Scientist: A tryptophan in a loop stands out at this site on the Tat pathway signal sequence domain protein from Streptomyces. Nearby strands and loops mix hydrophobic and polar side chains.

The target sequence is MTAAAVAAGSVFLWVTRPRPDPGPWPAQAVSVSYGGAVPGADRTGGALRFSLGIRVDAGPPVTVESIRQPSPALGLTAFPNPPVTVKNGSSRTMAIVVAVRDCKTAPRNAGLPFLDVTLRNARAKQDQSFILGDRYARDLARAVADYCERPPRLS

The starting minibinder is HILIIRMKPTLRKLQRLLARQQRKLERATGSRNREEIREKISQLQIMIRQLTIIIENIEIPLESGEVTPFAVRQAEETLEQIQELIQ

Modelled complex:
């Protein structure tokens, strides 16, 4: 084998080498679930306290870097505070408190069913929107209405 | 990729609805009427942002065949919820 043939073969092997599987994107690996409203929102000045389940189904550990509610009139605090890391095959339960920043600007449709997160694993950092479902939307809308002493938007 | 085929027309519909409400607000009088239009605008903006995020997070892994059935079901549920909200 000439030096040129060895060099060409080495480049071929490096270019065609099996690449390590980087695992799934973080948004593809995480599921969330609404665990329902729980008492105690008023102890922290909130309108709604609820249980959130976070599960990692595949790949490397996922760190939840932030959790947000998309309505600008609402604030969100999570317990434990992000960042929170969840391993493959594991789940984590978090307590979430949603607060009303200003009842005058709080929309009657505050019960949109979305929760926004920032997720990171070894592959990437992604923002993702999760849907928590109709029960969450109704609980949130009722809680905001009760907190602000306004008639609920019935549906 | 039937999900993407369904999601992008829905995003375009949301954008058209938003533009309609914005024009309606420009002509509207009365504080209650204007508040109702602003709430609709805020709702549409949130749905547009959320659907955009979901489309992006599906399109990239789809190109490499990495979309999980779990992620597909979540995106379908989100699309259905948005479609219900704009009916």
């Amino acid at each position: 084998m000439t030096a040129a043939a060895v060099a060409a073969g080495s480049v071929f092997l490096w270019v065609t080498r099996p690449r390590p599987d980087p695992g799934p994107w973080p948004a593809q690996a995480v599921s969330v679930s609404y665990g329902g409203a729980v008492p105690g929102a008023d102890r922290t000045g909130g309108a709604l306290r609820f249980s959130l389940g976070i599960r990692v189904d595949a790949g490397p550990p996922v760190t939840v870097e932030s959790i947000r509610q998309p309505s600008p009139a609402l604030g969100l605090t999570a317990f434990p505070n992000p960042p929170v890391t969840v391993k493959n095959g594991s789940s984590r339960t978090m307590a979430i408190v949603v607060a009303v920043r200003d009842c005058k600007t709080a929309p009657r449709n505050a019960g949109l069913p979305f929760l926004d997160v920032t997720l990171r694993n070894a592959r990437a950092k992604q923002d993702q929107s999760f849907i928590l479902g109709d029960r969450y939307a109704r609980d949130l809308a009722r809680a905001v209405a009760d907190y602000c002493e306004r008639p609920p938007r019935l549906s | 990729h039937i999900l993407i085929i369904r999601m992008k027309p829905t995003l375009r519909k949301l954008q058209r609805l938003l533009a309609r409400q914005q024009r309606k607000l420009e002509r509207a009088t009365g504080s209650r009427n204007r508040e109702e239009i602003r709430e609709k605008i805020s709702q549409l903006q949130i749905m547009i942002r959320q659907l955009t995020i979901i489309i992006e997070n599906i399109e990239i892994p789809l190109e490499s065949g990495e979309v999980t059935p779990f992620a597909v079901r979540q995106a379908e549920e989100t699309l259905e919820q948005i479609q219900e909200l704009i009916q």

Colleague: That tryptophan is the target's Trp25, and the binder meets the site with its second and third helices and the loop between them. Every structure and outcome here is computed, with no measurement of binding.

Scientist: The first design takes binder Ile54 to Lys. In the second helix, the isoleucine only grazes target Gln128 and Ser129. What happens?

Colleague: The replacement is predicted to be deleterious, so the starting design remains the incumbent, our best so far. Lysine brushes only Gln128, and binder Asn57 loses contact with target Ala27. A charge may be unwelcome here without an acidic partner.

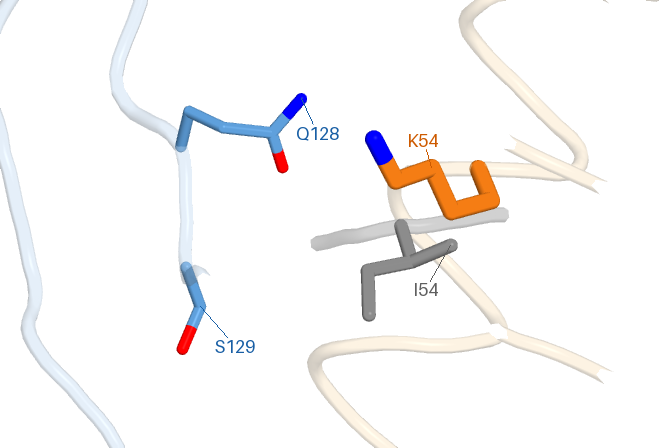
Ile54 to Lys beside target Gln128 and Ser129, with the old side chain gray, the new one orange and target residues blue. The close-ups each come from a single predicted structure, whose polar contacts are dashed; the text goes by what most predictions agree on, which may be fewer bonds.

Scientist: What about Glu66 to Gln? This binder loop residue hydrogen bonds to target Trp25 and forms a salt bridge with Arg123.

Colleague: That is predicted to be deleterious, and it is dropped. The binder has no reliable placement. Glutamine keeps the shape but lacks the charge, which suggests that the attraction to Arg123 matters.

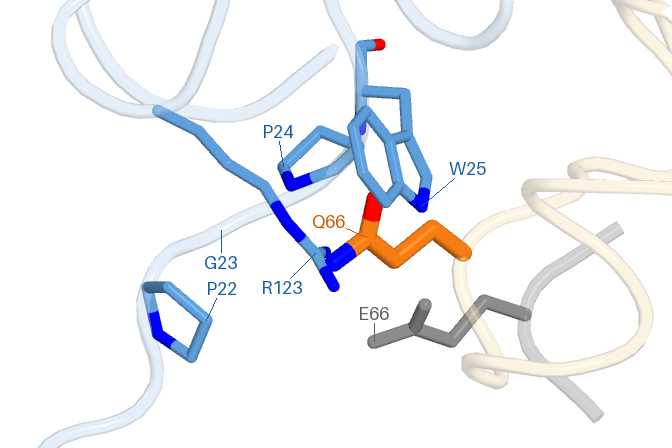
Glu66 to Gln, overlaid on the earlier pose, near target Trp25 and Arg123.

Scientist: And Asn57 to Leu, in the binder's second helix? The asparagine rests against target Ala27 and hydrogen bonds to Gln128 and the Asp127 backbone, while its own backbone bonds to Gln28.

Colleague: The prediction is strongly deleterious, and Asn57 stays. The binding arrangement becomes uncertain. Leucine is similar in size, but probably cannot satisfy the polar groups that the amide serves.

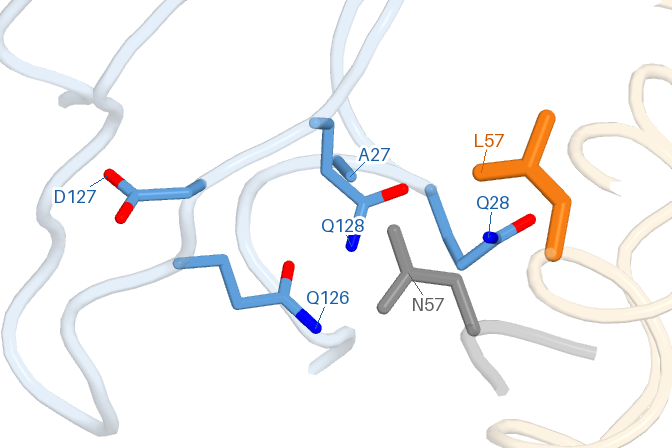
Asn57 to Leu among target Ala27, Gln28, Asp127 and Gln128.

Scientist: In the third helix, binder Glu77 lies against target Ile131. How does Glu77 to Ile fare?

Colleague: It is predicted to be deleterious and is set aside. Isoleucine makes no lasting target contact. Elsewhere, binder Ile53 parts from Gln128, Asn57 from Ala27, and Glu66 loses its bond to Trp25. Perhaps the shorter, branched side chain cannot reach, though that hardly explains the distant losses.

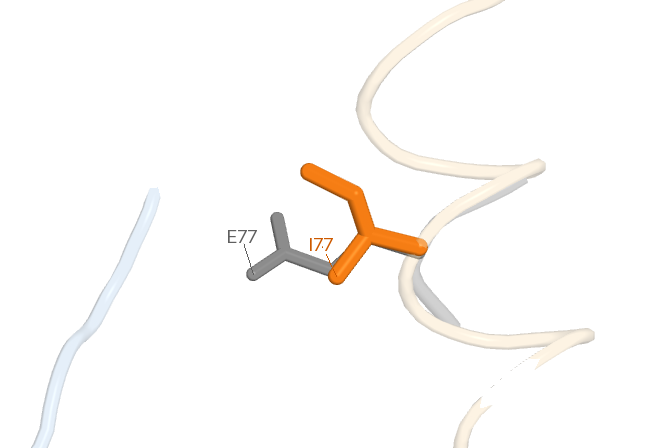
Glu77 to Ile, with the old binder overlaid on the new pose and no target residue near enough to draw.

Scientist: Binder Ile82, in the same helix, sits against target Phe114. What does Ile82 to Tyr do?

Colleague: It is predicted to be highly deleterious, so the isoleucine is retained. No dependable pose emerges. The bulky ring and its hydroxyl may not fit this hydrophobic spot.

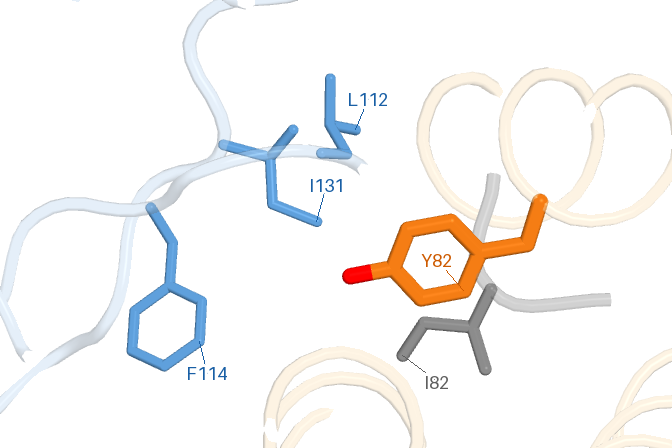
Ile82 to Tyr near target Leu112, Phe114 and Ile131.

Scientist: Then Glu84 to Arg? Near the end of the binder's third helix, the glutamate is close to target Asp134, another negative charge.

Colleague: This one is predicted to be beneficial, and the design becomes the incumbent. Arg84 forms a salt bridge with Asp134, so the likely gain comes from turning repulsion into attraction.

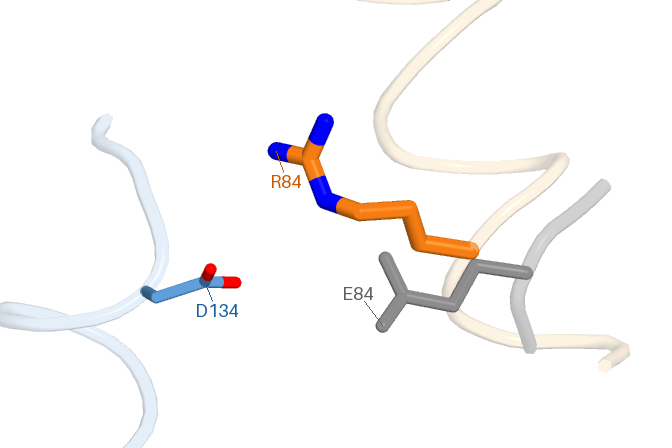
Glu84 to Arg beside target Asp134.

Scientist: On that incumbent, consider Gln74 to Leu in the third helix. The glutamine hydrogen bonds to the backbone of target Val30 and touches Ser31 and Phe130.

Colleague: The effect is predicted to be strongly deleterious, leaving the incumbent unchanged. The complex cannot be modelled with confidence. Leucine might suit Phe130, but this position seems to need a side chain that can bond to the target's backbone.

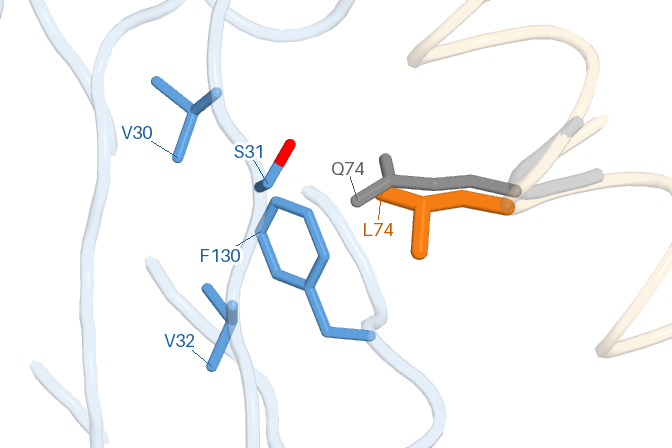
Gln74 to Leu, overlaid on the earlier pose, near target Val30, Ser31 and Phe130.

Scientist: How about Gln50 to Asn together with Arg84 to Tyr? Binder Gln50, in the second helix, contacts target Phe114 and hydrogen bonds to Asp116 and Ser129. Arg84 pairs with Asp134.

Colleague: The pair is predicted to be very deleterious, and neither is kept. The binder's position is unresolved. Asparagine may fall short of its partners, and tyrosine cannot make a salt bridge, but their effects cannot be separated.

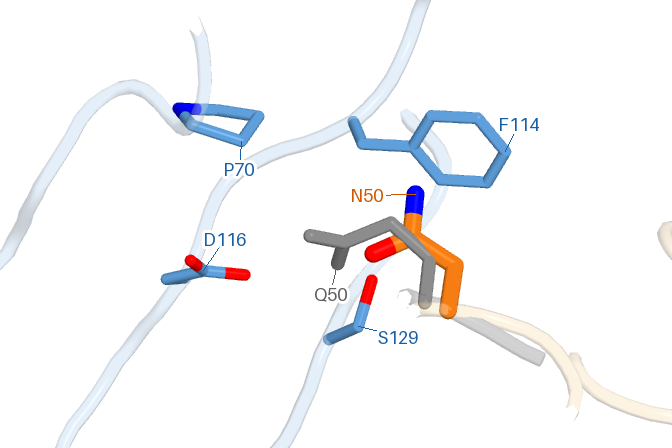
Gln50 to Asn, overlaid on the earlier pose, near target Phe114, Asp116 and Ser129.

Scientist: What comes of Glu66 to Leu, where the binder's glutamate engages target Trp25 and Arg123?

Colleague: A large deleterious effect is predicted, so Glu66 remains. There is no trustworthy pose. Leucine could in principle lie against a tryptophan, but it offers neither charge nor hydrogen bonding, which this position appears to need.

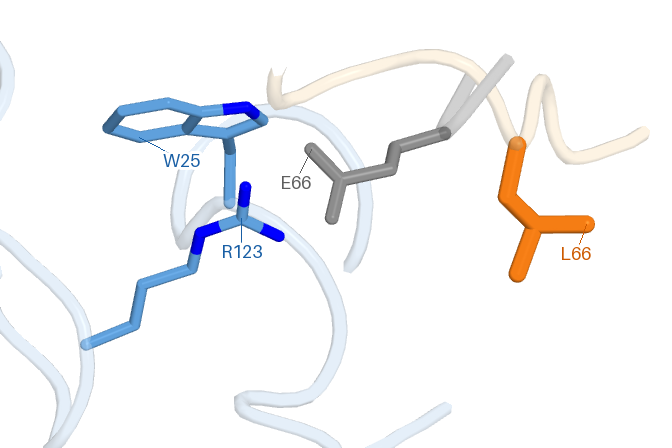
Glu66 to Leu beside target Trp25 and Arg123.

Scientist: Binder Leu85, late in the third helix, just skims target Pro113. What about Leu85 to Ile?

Colleague: That is predicted to be deleterious, and the incumbent stands. Yet Ile85 settles against Pro113, as does binder Gln81, and Thr78 meets target Phe114. These added contacts do not explain the result. Branching next to the backbone generally suits a helix less well, which might contribute.

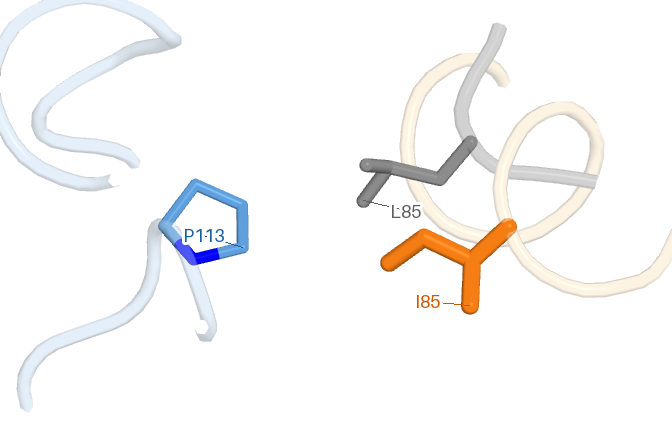
Leu85 to Ile beside target Pro113.

Scientist: Take Ile46 to Leu with Leu85 to Val. Binder Ile46, in the second helix, touches target Pro70 and Leu112, while Leu85 has its faint contact with Pro113.

Colleague: Together they are predicted to be strongly deleterious, and both are discarded. Leu46 keeps Pro70 but loses Leu112, which Val85 now touches. Binder Gln81 loses its hydrogen bond to Asp134, and Ile82 leaves Phe114. This hydrophobic patch seems sensitive to shape, though either replacement could be responsible.

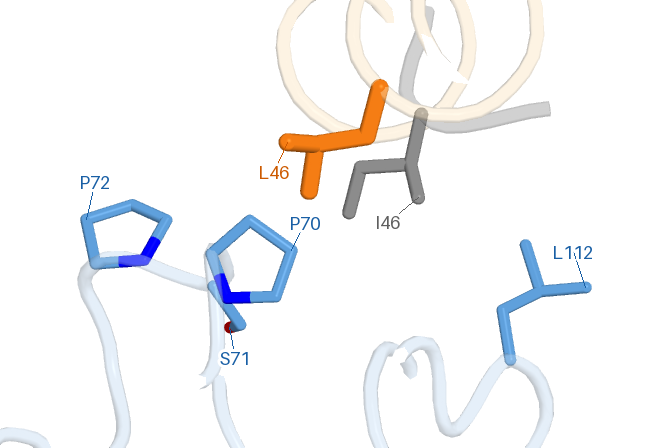
Ile46 to Leu near target Pro70 and Leu112.

Scientist: And Asn57 to Asp with Leu85 to Val? The binder's asparagine bonds to target Gln128 and the Asp127 backbone, and the leucine is at the edge of Pro113.

Colleague: That combination is predicted to be severely deleterious and goes no further. Its placement is unreliable. Aspartate lacks the amide's hydrogen bond donor and brings negative charge near Asp127. That is a plausible cause, but Val85 may share the blame.

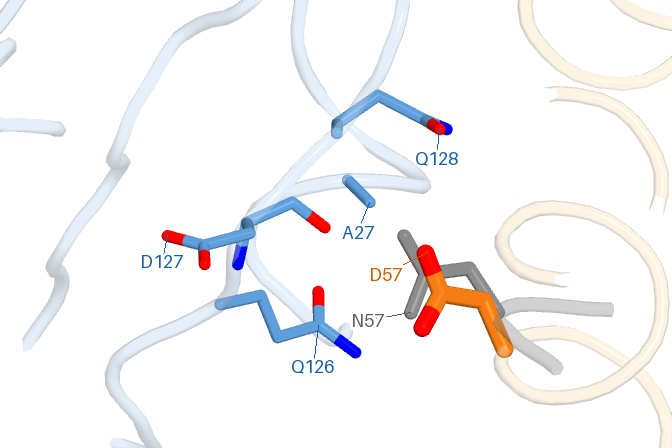
Asn57 to Asp, overlaid on the earlier pose, near target Ala27, Asp127 and Gln128.

Scientist: What of Glu66 to Met, again at the binder's link to target Trp25 and Arg123?

Colleague: Methionine is predicted to be deleterious, and the glutamate stays. Met66 finds no consistent contact with the target. Glutamine, leucine and methionine all remove the negative charge, so that is the simplest shared explanation.

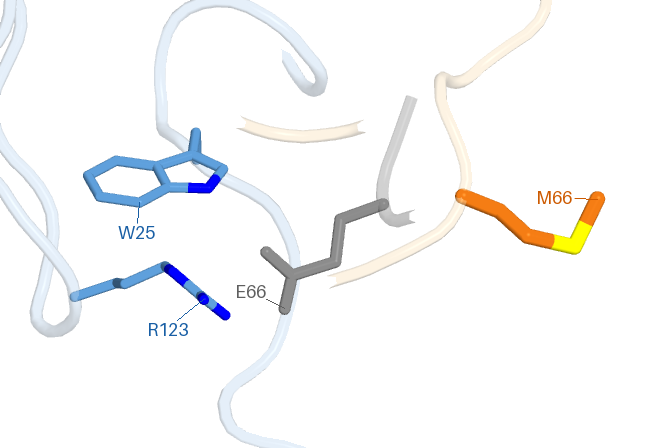
Glu66 to Met near target Trp25 and Arg123.

Scientist: Now Arg49 to Gln with Ala71 to Gln. Binder Arg49, in the second helix, forms a salt bridge with target Asp116. Ala71, in the third, nestles against Gln28.

Colleague: The design is predicted to be strongly deleterious, so the incumbent holds. No convincing arrangement is found. One replacement removes a charge pair and the other may crowd a tight space, and either or both could matter.

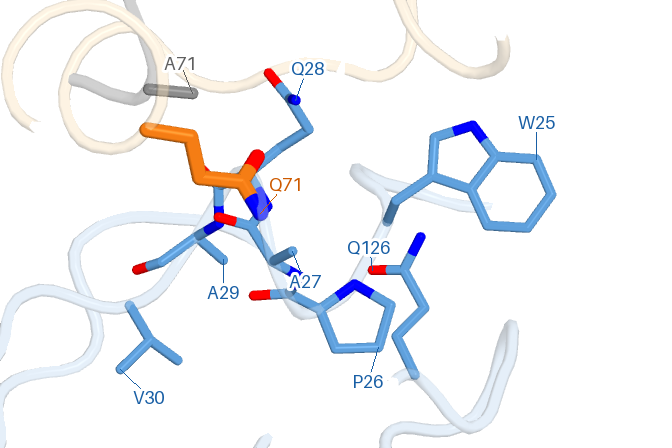
Ala71 to Gln, overlaid on the earlier pose, near target Trp25, Gln28 and Val30.

Scientist: How does Gln74 to Asn turn out? The binder's glutamine bonds to the target's Val30 backbone and lies against Ser31 and Phe130.

Colleague: It is predicted to be strongly beneficial, giving a new incumbent that also carries Arg84. Asn74 still touches Phe130 but now hydrogen bonds to the backbone of Ser129 and Ile131. Binder Glu77 gains contact with Ile131, Thr78 with Phe114, and Gln81 with Pro113. The shorter amide probably matches the strand's backbone and lets the helix sit closer. Leucine has similar reach but cannot make those bonds.

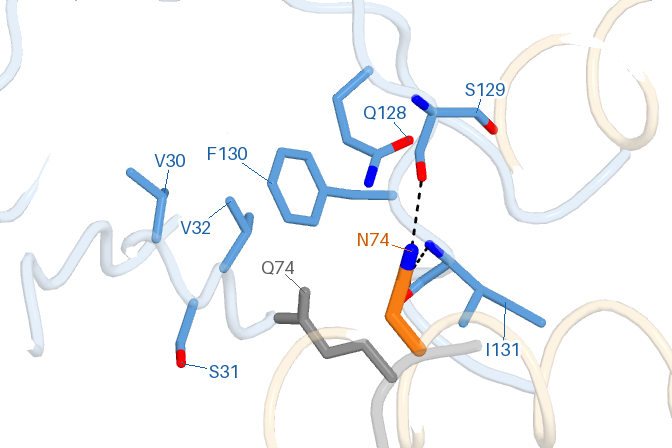
Gln74 to Asn near target Val30, Ser129, Phe130 and Ile131.

Scientist: From there, what about Pro61 to Ala with Gln81 to Trp? Binder Pro61, in the second helix, touches target Trp25 and Gln28. Gln81, in the third, touches Pro113 and Ile131.

Colleague: The pair is predicted to be beneficial, and both enter the incumbent. Trp81 spreads across Leu112, Pro113, Phe114 and Ile131 and hydrogen bonds to Asp134. Ala61 keeps only Gln28, while binder Glu66 now also leans on Trp25. Asn57 loses its backbone bond to Gln28, and Glu77 leaves Ile131. Tryptophan seems well suited to a hydrophobic patch with an acidic edge, and removing proline may ease the helix, but neither can be credited alone.

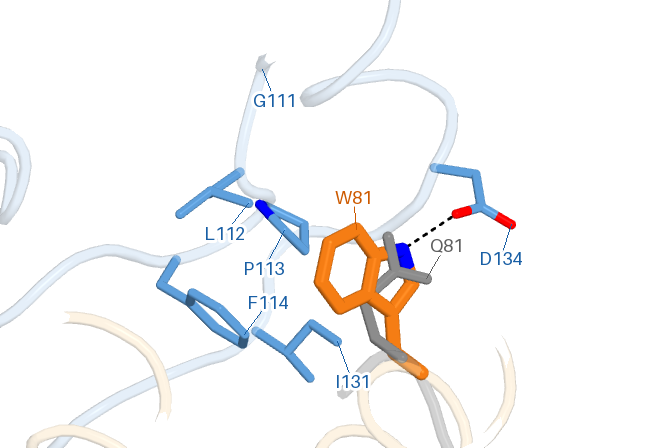
Gln81 to Trp among target Leu112, Pro113, Phe114, Ile131 and Asp134.

Scientist: In the binder's loop, Thr68 rests on target Gln28 and shares hydrogen bonds with it involving both backbones. What does Thr68 to Ser do?

Colleague: It is predicted to be neutral, so the incumbent keeps threonine. Serine preserves those interactions, suggesting that the methyl group is dispensable. Binder Glu77 regains Ile131, while Glu66 loses its hold on Trp25.

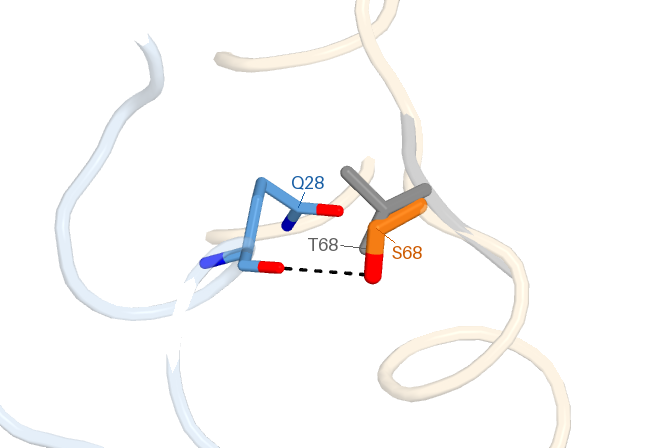
Thr68 to Ser beside target Gln28.

Scientist: And Lys13 to Arg along with Thr68 to Ser? Binder Lys13, in the first helix, has no regular target contact, and Thr68 engages Gln28.

Colleague: This too is predicted to be neutral, and neither is adopted. Arg13 makes no lasting contact, Ser68 holds Gln28, and Glu66 again parts from Trp25. Exchanging positive residues away from the interface appears to add nothing.

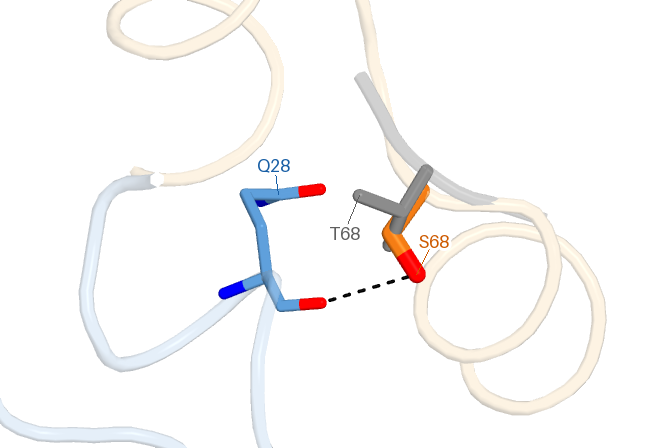
Thr68 to Ser beside target Gln28, in the design that also has Lys13 to Arg.

Scientist: Which design is best overall?

Colleague: The one combining Glu84 to Arg, Gln74 to Asn, Pro61 to Ala and Gln81 to Trp. Its interface is modelled with confidence, and it is predicted to bind far better than the start.

Its sequence is HILIIRMKPTLRKLQRLLARQQRKLERATGSRNREEIREKISQLQIMIRQLTIIIENIEIALESGEVTPFAVRNAEETLEWIQRLIQ

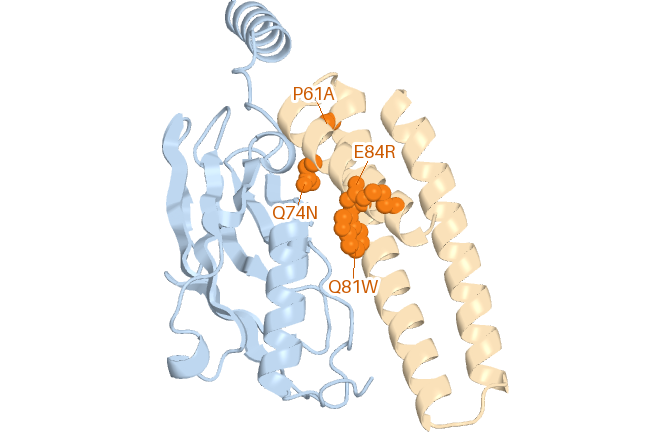
The final complex, with the target pale blue, the binder pale orange and side chains that differ from the start as orange spheres.

Scientist: So what does this target want from a binder?

Colleague: The predictions favor complementary charges: binder Glu66 for target Arg123 and Arg84 for Asp134, and probably Arg49 for Asp116. They favor amides along the target strand from Asp127 to Ile131, particularly Asn57 and Asn74, with Gln50 less certain. Over the hydrophobic patch around Leu112 and Phe114, the preferred design has Ile46, Trp81 and Ile82, although only position 82 is examined alone. Beside target Gln28, it has small alanines at 61 and 71, and either threonine or serine serves at 68.

They disfavor leucine at 57 or 74, an uncharged residue at 66, and an acid facing Asp134. Lysine at 54, tyrosine at 82 and isoleucine at 77 or 85 are also best avoided, even where a replacement adds contacts.